# Shaping a nanobody against vacuolar ATP synthase subunit E

The target was vacuolar ATP synthase subunit E from Agaricomycotina.

Target sequence: MASRGLSEEEALTEMNKMVAFIKQEAQEKAREIKAKLVKQEQQAIDAQYEKKRKGAEVAQKIAQSNLTNKARLRLLSRREEHLQDLFSTARSAISSLSQDSDRYTKFLEDVILQGFLSILEPEVKVFSRPQDVNTAKVAASRAAEGYKSISGKSVSFTVEGTLSGDLAGGVKLISGSNRISLDNTLDERLRLLEDRMLPEIRKDLFGINENRKFYT

Starting nanobody, numbered sequentially along the chain: QVQLQESGGGLVQAGGSLRLSCTTSGFTYSYGDSSWFRQAPGEEREFVGAIPSEIDITDYADSVKGRFTISRDNAKNTFYLQMNSLKTEDTAVYYCAKASNTRYIDREENYKYWGQGTQVTVSS

In silico complex, binder last:
């Protein structure tokens, strides 16, 4: 039933305006939905790549740390063998170390150098007995020169006389990062030698320990 | 005979504090580096912090730095972990450990002697 308010030409014009409006609104909605879908897919892709990138970074850091740790352990093992041989030969002359300042200074130089090579950091803290501070400073300076000659790297160090004066001698080293502690005191060396000179049980444990996957 | 024993664990609300103790026997007080580790259910044991023998230098995992403090009393053969501002993610079994000849303070394979562990539970 048609109402007489507008001409038929005016009614058709209004209908065409409504059709155009509905079509434009549908096209705008379709563009909006498409944009939302593209944005969601881009965000999903970005998240997937970021997850892969982080996973690859972690794996690389673990592999680098494992390689570095394995190399440090082999160097420490070879240096430990050399130091144990030195202690074995010098054990009968323990009393002569306290009487010969040049030999003691050379001993400190050797164990501090071993410490620098084991730590491989630009800064190292050296700790000695209070009575040894000046001797340890001289020894550490010589060890730093040897470290540069061997490694091609420089090391800065401090020396503090905070170890007990009752110790037999030697030094303890701590890395500048505080993450590596190395006890190169004579007392620790004697304790390790006593344990190692105890019977085959200790030797078997070292062999068993070498057969384990050491760097895991 | 070397032994370590933890004590002081328990249930605490988030934001609270606990103090763990590790009593050692069969050692001299100058022997080895002392450390704390923890293990949450289903996870690997992780480093918490350490204090080297005879030296008052401490190191901590980033996750606990500023909230946890390690100290020791050599006269009592005991070292401590003071835990403040506890979070629910700190819930774990806490172990004390001592090294025999440590290289890396934060590596559990460098610690020869271990306690049995004490449970810490942080509720929300």
């Amino acid at each position: 039933m048609a109402s007489r308010g507008l001409s038929e030409e005016e009614a058709l014009t209004e209908m065409n305006k409504m059709v155009a409006f509905i079509k434009q609104e549908a096209q705008e909605k379709a563009r909006e939905i498409k944009a939302k879908l593209v944005k969601q897919e881009q965000q999903a892709i970005d998240a997937q790549y970021e997850k892969k990138r982080k996973g690859a970074e972690v794996a690389q850091k673990i592999a680098q740390s494992n390689l570095t740790n394995k190399a440090r352990l082999r160097l420490l093992s070879r240096r430990e063998e050399h130091l144990q041989d030195l202690f074995s030969t010098a054990r009968s002359a323990i009393s002569s170390l306290s009487q010969d300042s040049d030999r003691y200074t050379k001993f400190l130089e050797d164990v501090i150098l071993q410490g620098f090579l084991s730590i491989l950091e630009p800064e190292v803290k050296v700790f000695s007995r209070p009575q040894d501070v000046n001797t340890a400073k001289v020894a550490a300076s010589r060890a730093a020169e040897g470290y540069k000659s061997i490694s091609g790297k420089s090391v800065s160090f401090t020396v503090e006389g905070t170890l007990s004066g009752d110790l037999a001698g030697g030094v303890k080293l701590i890395s500048g990062s505080n993450r590596i502690s190395l006890d190169n005191t004579l007392d620790e060396r004697l304790r390790l030698l006593e344990d190692r000179m105890l019977p085959e049980i200790r030797k078997d444990l070292f062999g068993i320990n070498e057969n384990r996957k050491f760097y895991t | 005979q070397v032994q370590l024993q933890e004590s002081g664990g328990g249930l605490v609300q988030a934001g609270g504090s606990l103090r763990l103790s590790c009593t050692t026997s069969g050692f001299t007080y100058s022997y080895g580096d002392s450390s704390w580790f923890r293990q949450a259910p289903g996870e690997e044991r992780e480093f918490v912090g350490a204090i080297p023998s005879e030296i008052d230098i401490t190191d901590y995992a980033d996750s606990v730095k500023g909230r946890f403090t390690i100290s020791r009393d050599n006269a009592k053969n005991t070292f401590y972990l003071q835990m403040n501002s506890l979070k629910t993610e700190d819930t774990a079994v806490y172990y004390c450990a001592k090294a025999s000849n440590t290289r890396y303070i934060d590596r559990e394979e460098n610690y020869k002697y271990w306690g049995q562990g004490t449970q810490v539970t942080v509720s929300s």

Every structure and outcome here reflects a computational prediction of the interface, not a laboratory measurement.

## CDR2 and its surroundings

The first trial, S53W/R107P, put a bulky ring into the nanobody's CDR2 loop and a proline into CDR3. Ser53 and Arg107 had no assignable contacts, because the starting design could not be placed reliably on the target. The variant ranked lower and was dropped. Its placement was also uncertain, so contacts offered no explanation.

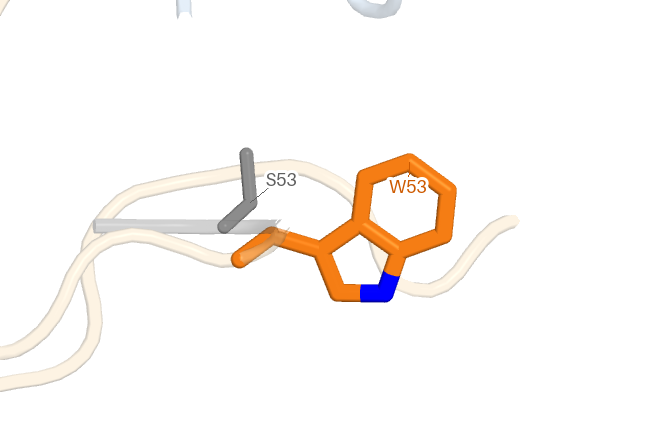
S53W, with the old binder laid onto the new pose, the old side chain gray and the new one orange; target residues, blue in close-ups, are too distant to be drawn. The close-ups each come from a single predicted structure, whose polar contacts are dashed; some don't hold up in repeat predictions, and the text doesn't count them.

The second trial, I55V, shortened CDR2's Ile55, whose partners were likewise unknown. This variant ranked higher and became the parent sequence, the basis for further swaps. The nanobody now adopted a defined pose, with Val55 against the target's Phe127 and Ile174. The smaller side chain probably fitted this hydrophobic patch more easily.

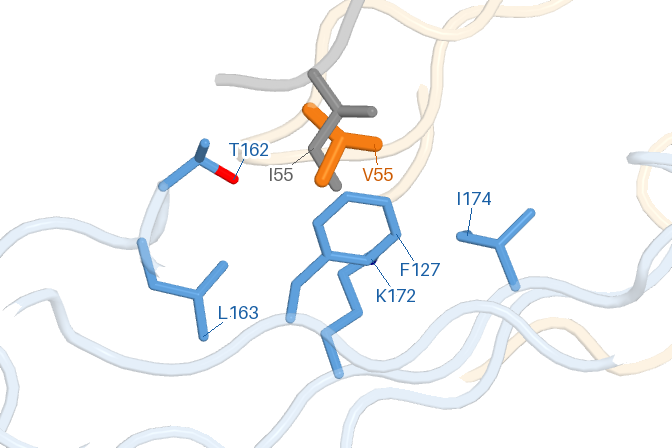
I55V beside target residues Phe127, Lys172 and Ile174.

Next, D59L replaced Asp59 in CDR2, which lay against the target's Arg179 and formed a salt bridge with it. The modelled interaction became much stronger, and the swap was kept. Leu59 rested on target residues Asn178 and Arg179. Elsewhere, the binder's Ser53 backbone gained a hydrogen bond to target Lys172, while its Arg107 approached the like-charged Arg179. Broader packing apparently outweighed the salt bridge, perhaps because leucine sheds water more cheaply than aspartate.

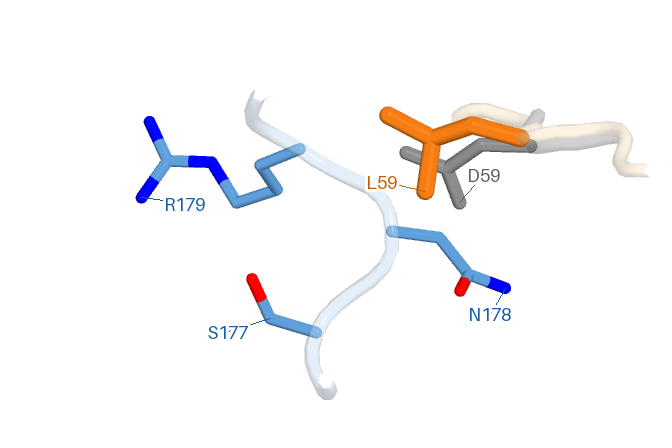
D59L beside target residues Ser177, Asn178 and Arg179.

Y31N/L59V altered both that leucine and CDR1's Tyr31, which grazed the target's Arg191. The pair was predicted to be deleterious. Asn31 found no steady partner, Val59 kept Asn178 but lost Arg179, and binder Asn101 lost its hydrogen bond to the backbone of target Asp183. Valine's shorter reach may have mattered, although neither swap was tested alone.

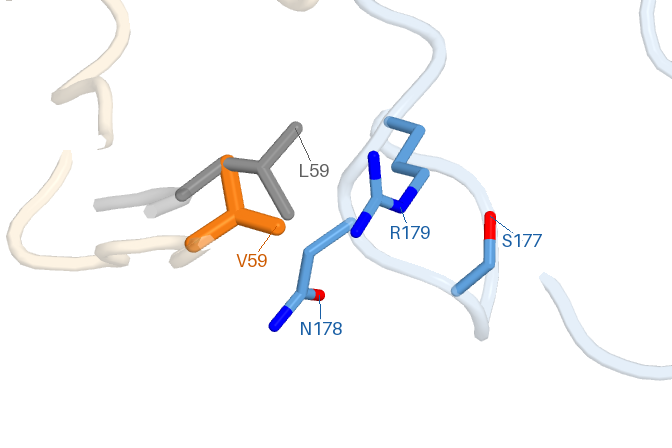
L59V beside target residues Ser177, Asn178 and Arg179.

## Around target residues Lys172 and Arg179

In CDR3, D106E lengthened Asp106, which formed a salt bridge with the target's Arg179. The swap was predicted to be neutral and was not carried forward. Glu106 made the same bridge, suggesting that charge mattered more here than length.

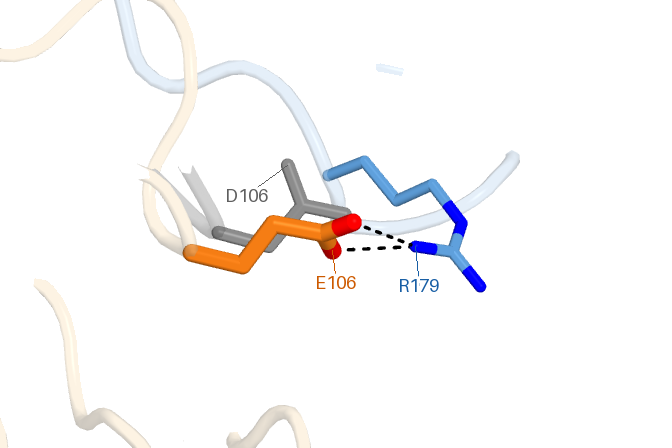
D106E beside target residue Arg179.

The sixth trial was D33N/T102S. Asp33 in CDR1 formed a salt bridge with target Lys172 and a hydrogen bond with Ser181, while Thr102 in CDR3 brushed the target's Ser181 and Leu182. The variant ranked below the parent sequence. Asn33 retained only faint contact with Lys172 and Ser181, and Ser102 only with Ser181. Loss of the charge pair was the likeliest cause, though the double swap could not establish it.

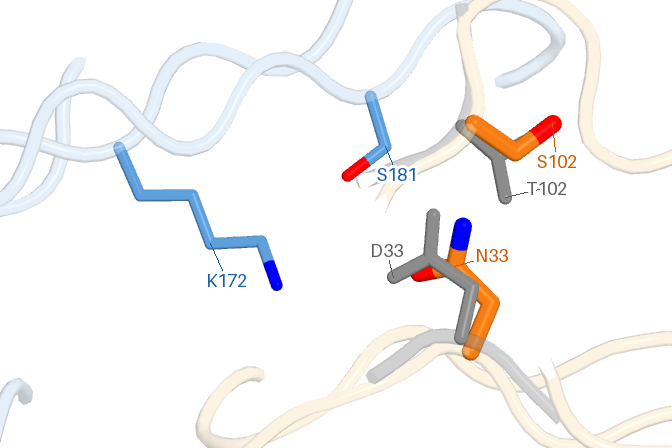
D33N/T102S with target residues Lys172 and Ser181.

L59P returned to the CDR2 leucine lying on target Asn178 and Arg179. The modelled interaction weakened. Pro59 merely skimmed Asn178. Like valine, proline probably lacked the reach to cover Arg179, and its ring may also have constrained the backbone.

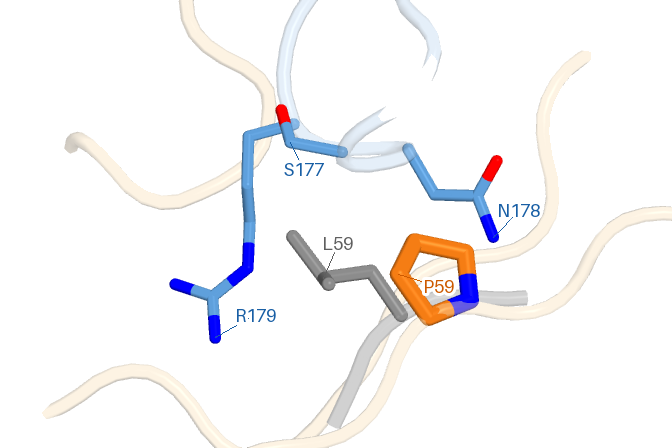
L59P beside target residues Ser177, Asn178 and Arg179.

D33T changed only Asp33, the partner of target Lys172 and Ser181. It was predicted to be severely damaging. The nanobody could no longer be placed with confidence. Together with the asparagine variant, this suggested that a neutral polar group could not stand in for the carboxylate facing Lys172.

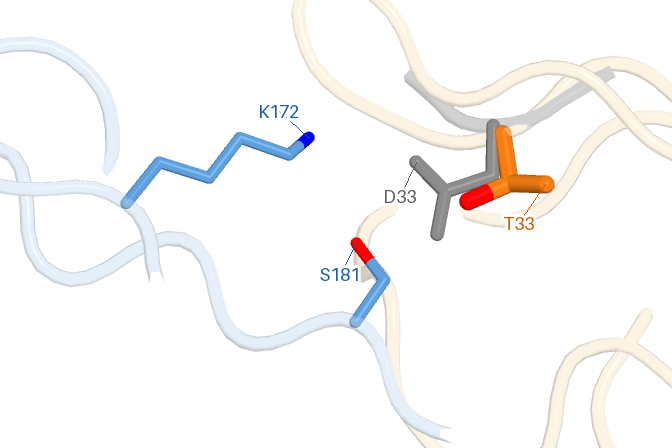
D33T, laid onto the earlier design's pose, with target residues Lys172 and Ser181.

## Along the target's strands

V55F introduced an aromatic ring at Val55, which by then nestled against target Phe127, Lys172 and Ile174. The variant ranked far lower. Phe55 kept Phe127 and Lys172 but traded Ile174 for Leu163. Hydrogen bonds from binder Ser53 to target Lys172 and from binder Arg103 to the target's Ser118 backbone disappeared. With valine outranking both isoleucine and phenylalanine, the site appeared to suit a small hydrophobic group.

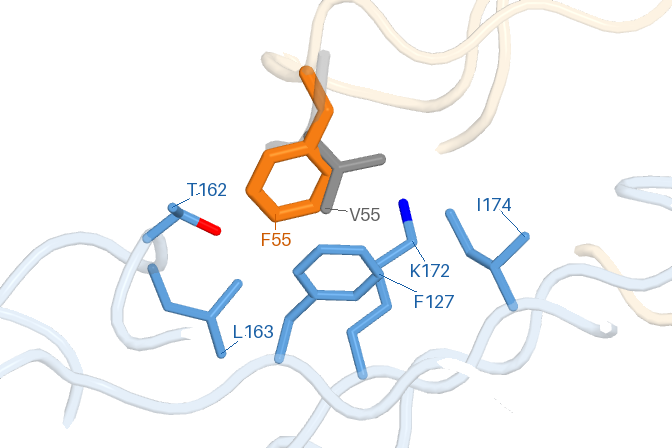
V55F among target residues Phe127, Leu163, Lys172 and Ile174.

I105D placed a charge in CDR3, where Ile105 lay against target Arg179 and Ser181 and shared a backbone hydrogen bond with Arg179. The swap was predicted to be deleterious. The pose shifted, leaving Asp105 against target Ile180. Binder Arg103 lost its backbone pairing with Ser181, and binder Tyr104 its packing against Ile180. Isoleucine had probably helped to align the loop with the target strand, a role that aspartate did not fill despite the nearby arginine.

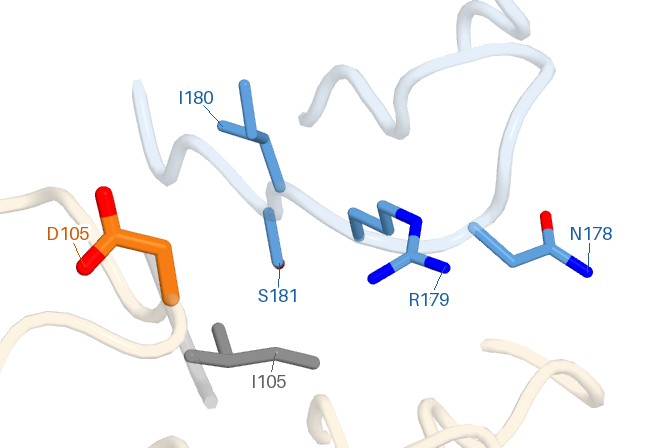
I105D beside target residues Asn178, Arg179, Ile180 and Ser181.

T102E put an acid in the same loop, at the threonine that lightly touched target Ser181 and Leu182. It was predicted to be tolerated, and the parent sequence stayed unchanged. Glu102 only brushed Ser181. Binder Asn101 gained packing against target Glu188, while binder Tyr29 lost packing against target Arg191. The side chain at position 102 seemed to contribute little.

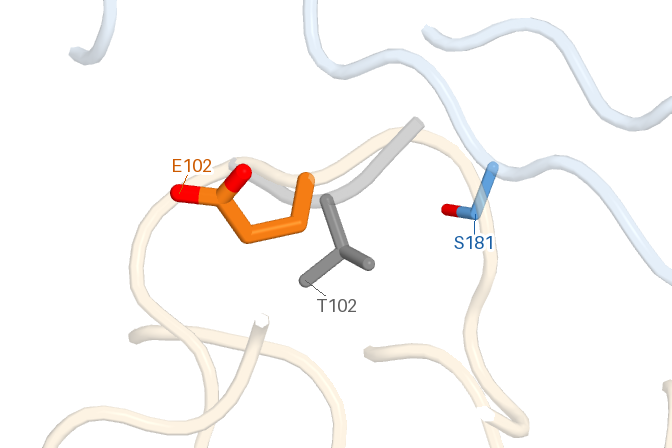
T102E beside target residue Ser181.

## CDR2 and the rim of the interface

E54L/S100G changed two peripheral residues. Glu54 in CDR2 grazed target Thr162, Leu163 and Ser164, and Ser100 in CDR3 grazed target Glu188. The pair was predicted to be beneficial, and both swaps entered the parent sequence. Leu54 lightly touched target Leu163, Lys172, Asp183 and Thr185, Gly100 stayed near Glu188, and binder Asn101 lost its hydrogen bond to Asp183. These contacts did not explain the gain, and neither swap could be credited alone.

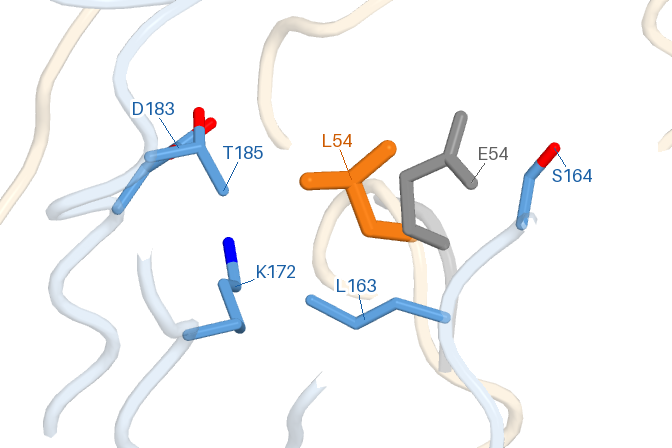
E54L among target residues Leu163, Ser164, Lys172, Asp183 and Thr185.

P52E replaced the CDR2 proline seated on target Ile174 and Ser181. The modelled interaction grew weaker. Glu52 kept contact with Ile174, formed a salt bridge with target Lys172 and hydrogen-bonded to Ser181, but binder Val55 lost its packing against Ile174. Proline may have maintained a loop shape worth more than the added polar bonds.

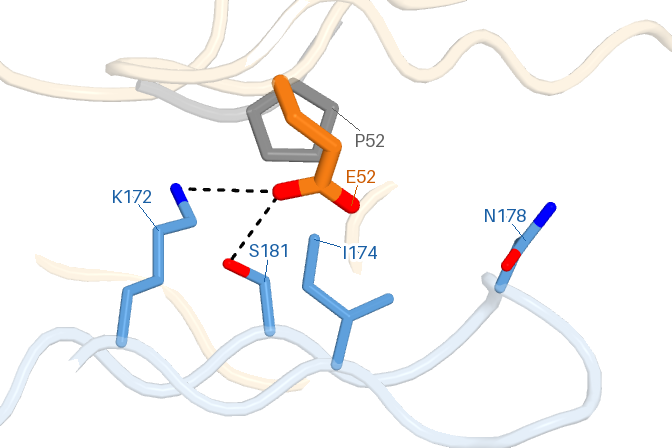
P52E among target residues Lys172, Ile174, Asn178 and Ser181.

S53Y/T58E also lay in CDR2. Ser53 hydrogen-bonded to target Lys172 through both backbone and side chain, whereas Thr58 just reached target Asn178. This variant ranked lower. Tyr53 kept only the backbone bond, and Glu58 remained in marginal contact. The lost serine bond was a plausible cause, but tyrosine, like tryptophan earlier, arrived with a second swap.

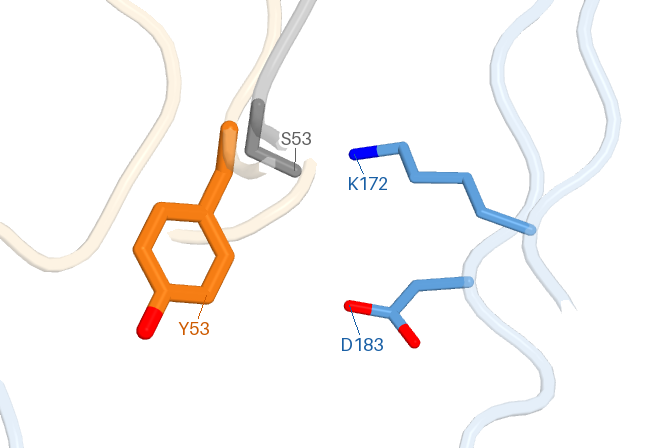
S53Y beside target residues Lys172 and Asp183.

Y29K exchanged a CDR1 tyrosine that made glancing contact with target Asp195. The ranking was essentially unchanged, and the parent sequence was retained. Lys29 had no steady partner, consistent with a peripheral position. Binder Arg103 lost its hydrogen bonds to target Ser118 and Ser181, and the contacts did not reveal why this carried no evident cost.

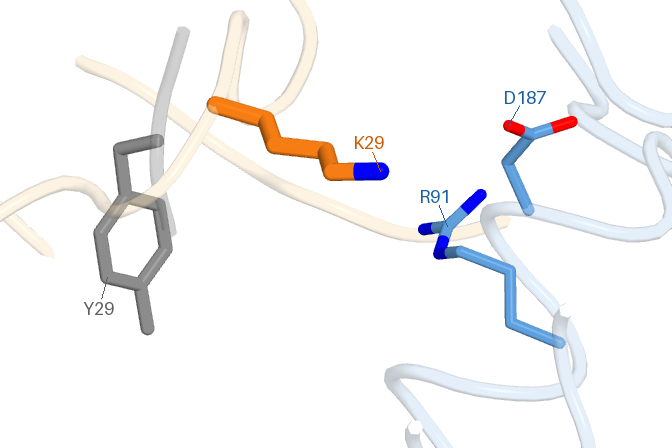
Y29K, with the old binder laid onto the new pose and target residues Arg91 and Asp187 drawn.

## The interface as a whole

The best design combined I55V, D59L and E54L/S100G. It ranked far above the start, and its interface was predicted with confidence.

Final sequence: QVQLQESGGGLVQAGGSLRLSCTTSGFTYSYGDSSWFRQAPGEEREFVGAIPSLVDITLYADSVKGRFTISRDNAKNTFYLQMNSLKTEDTAVYYCAKAGNTRYIDREENYKYWGQGTQVTVSS

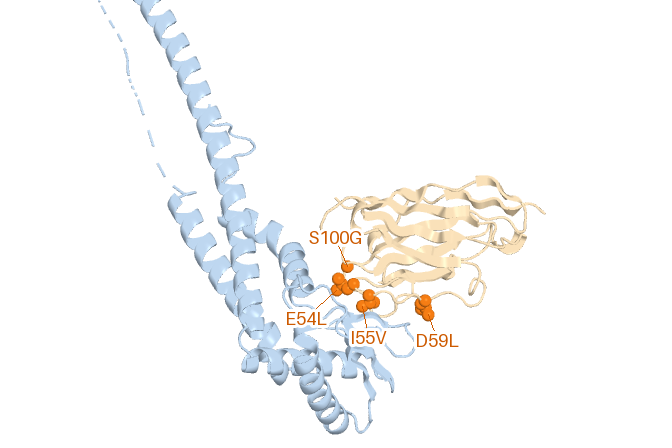
The whole final complex, with the target pale blue, the binder pale orange and the side chains that differ from the start shown as orange spheres.

The predictions favored a binder that covered the target's Phe127 and Ile174 with closely fitting nonpolar side chains: a proline at 52, a small valine at 55 and the untested Ile57. Leucine at 59 had the reach to span target Asn178 and Arg179. Target Lys172 was best served by an aspartate at binder position 33 and, less certainly, a serine at 53. In CDR3, Arg103, Tyr104 and a hydrophobic Ile105 ran along target residues 179 to 181, and either acid at 106 paired with Arg179.

Binder positions 29 and 102 each tolerated a charged replacement. The changes to avoid, on these predictions, were removing the charge at 33, adding bulk at 55, shortening the leucine at 59, and placing an acid at 52 or 105, even with a positive target residue close by.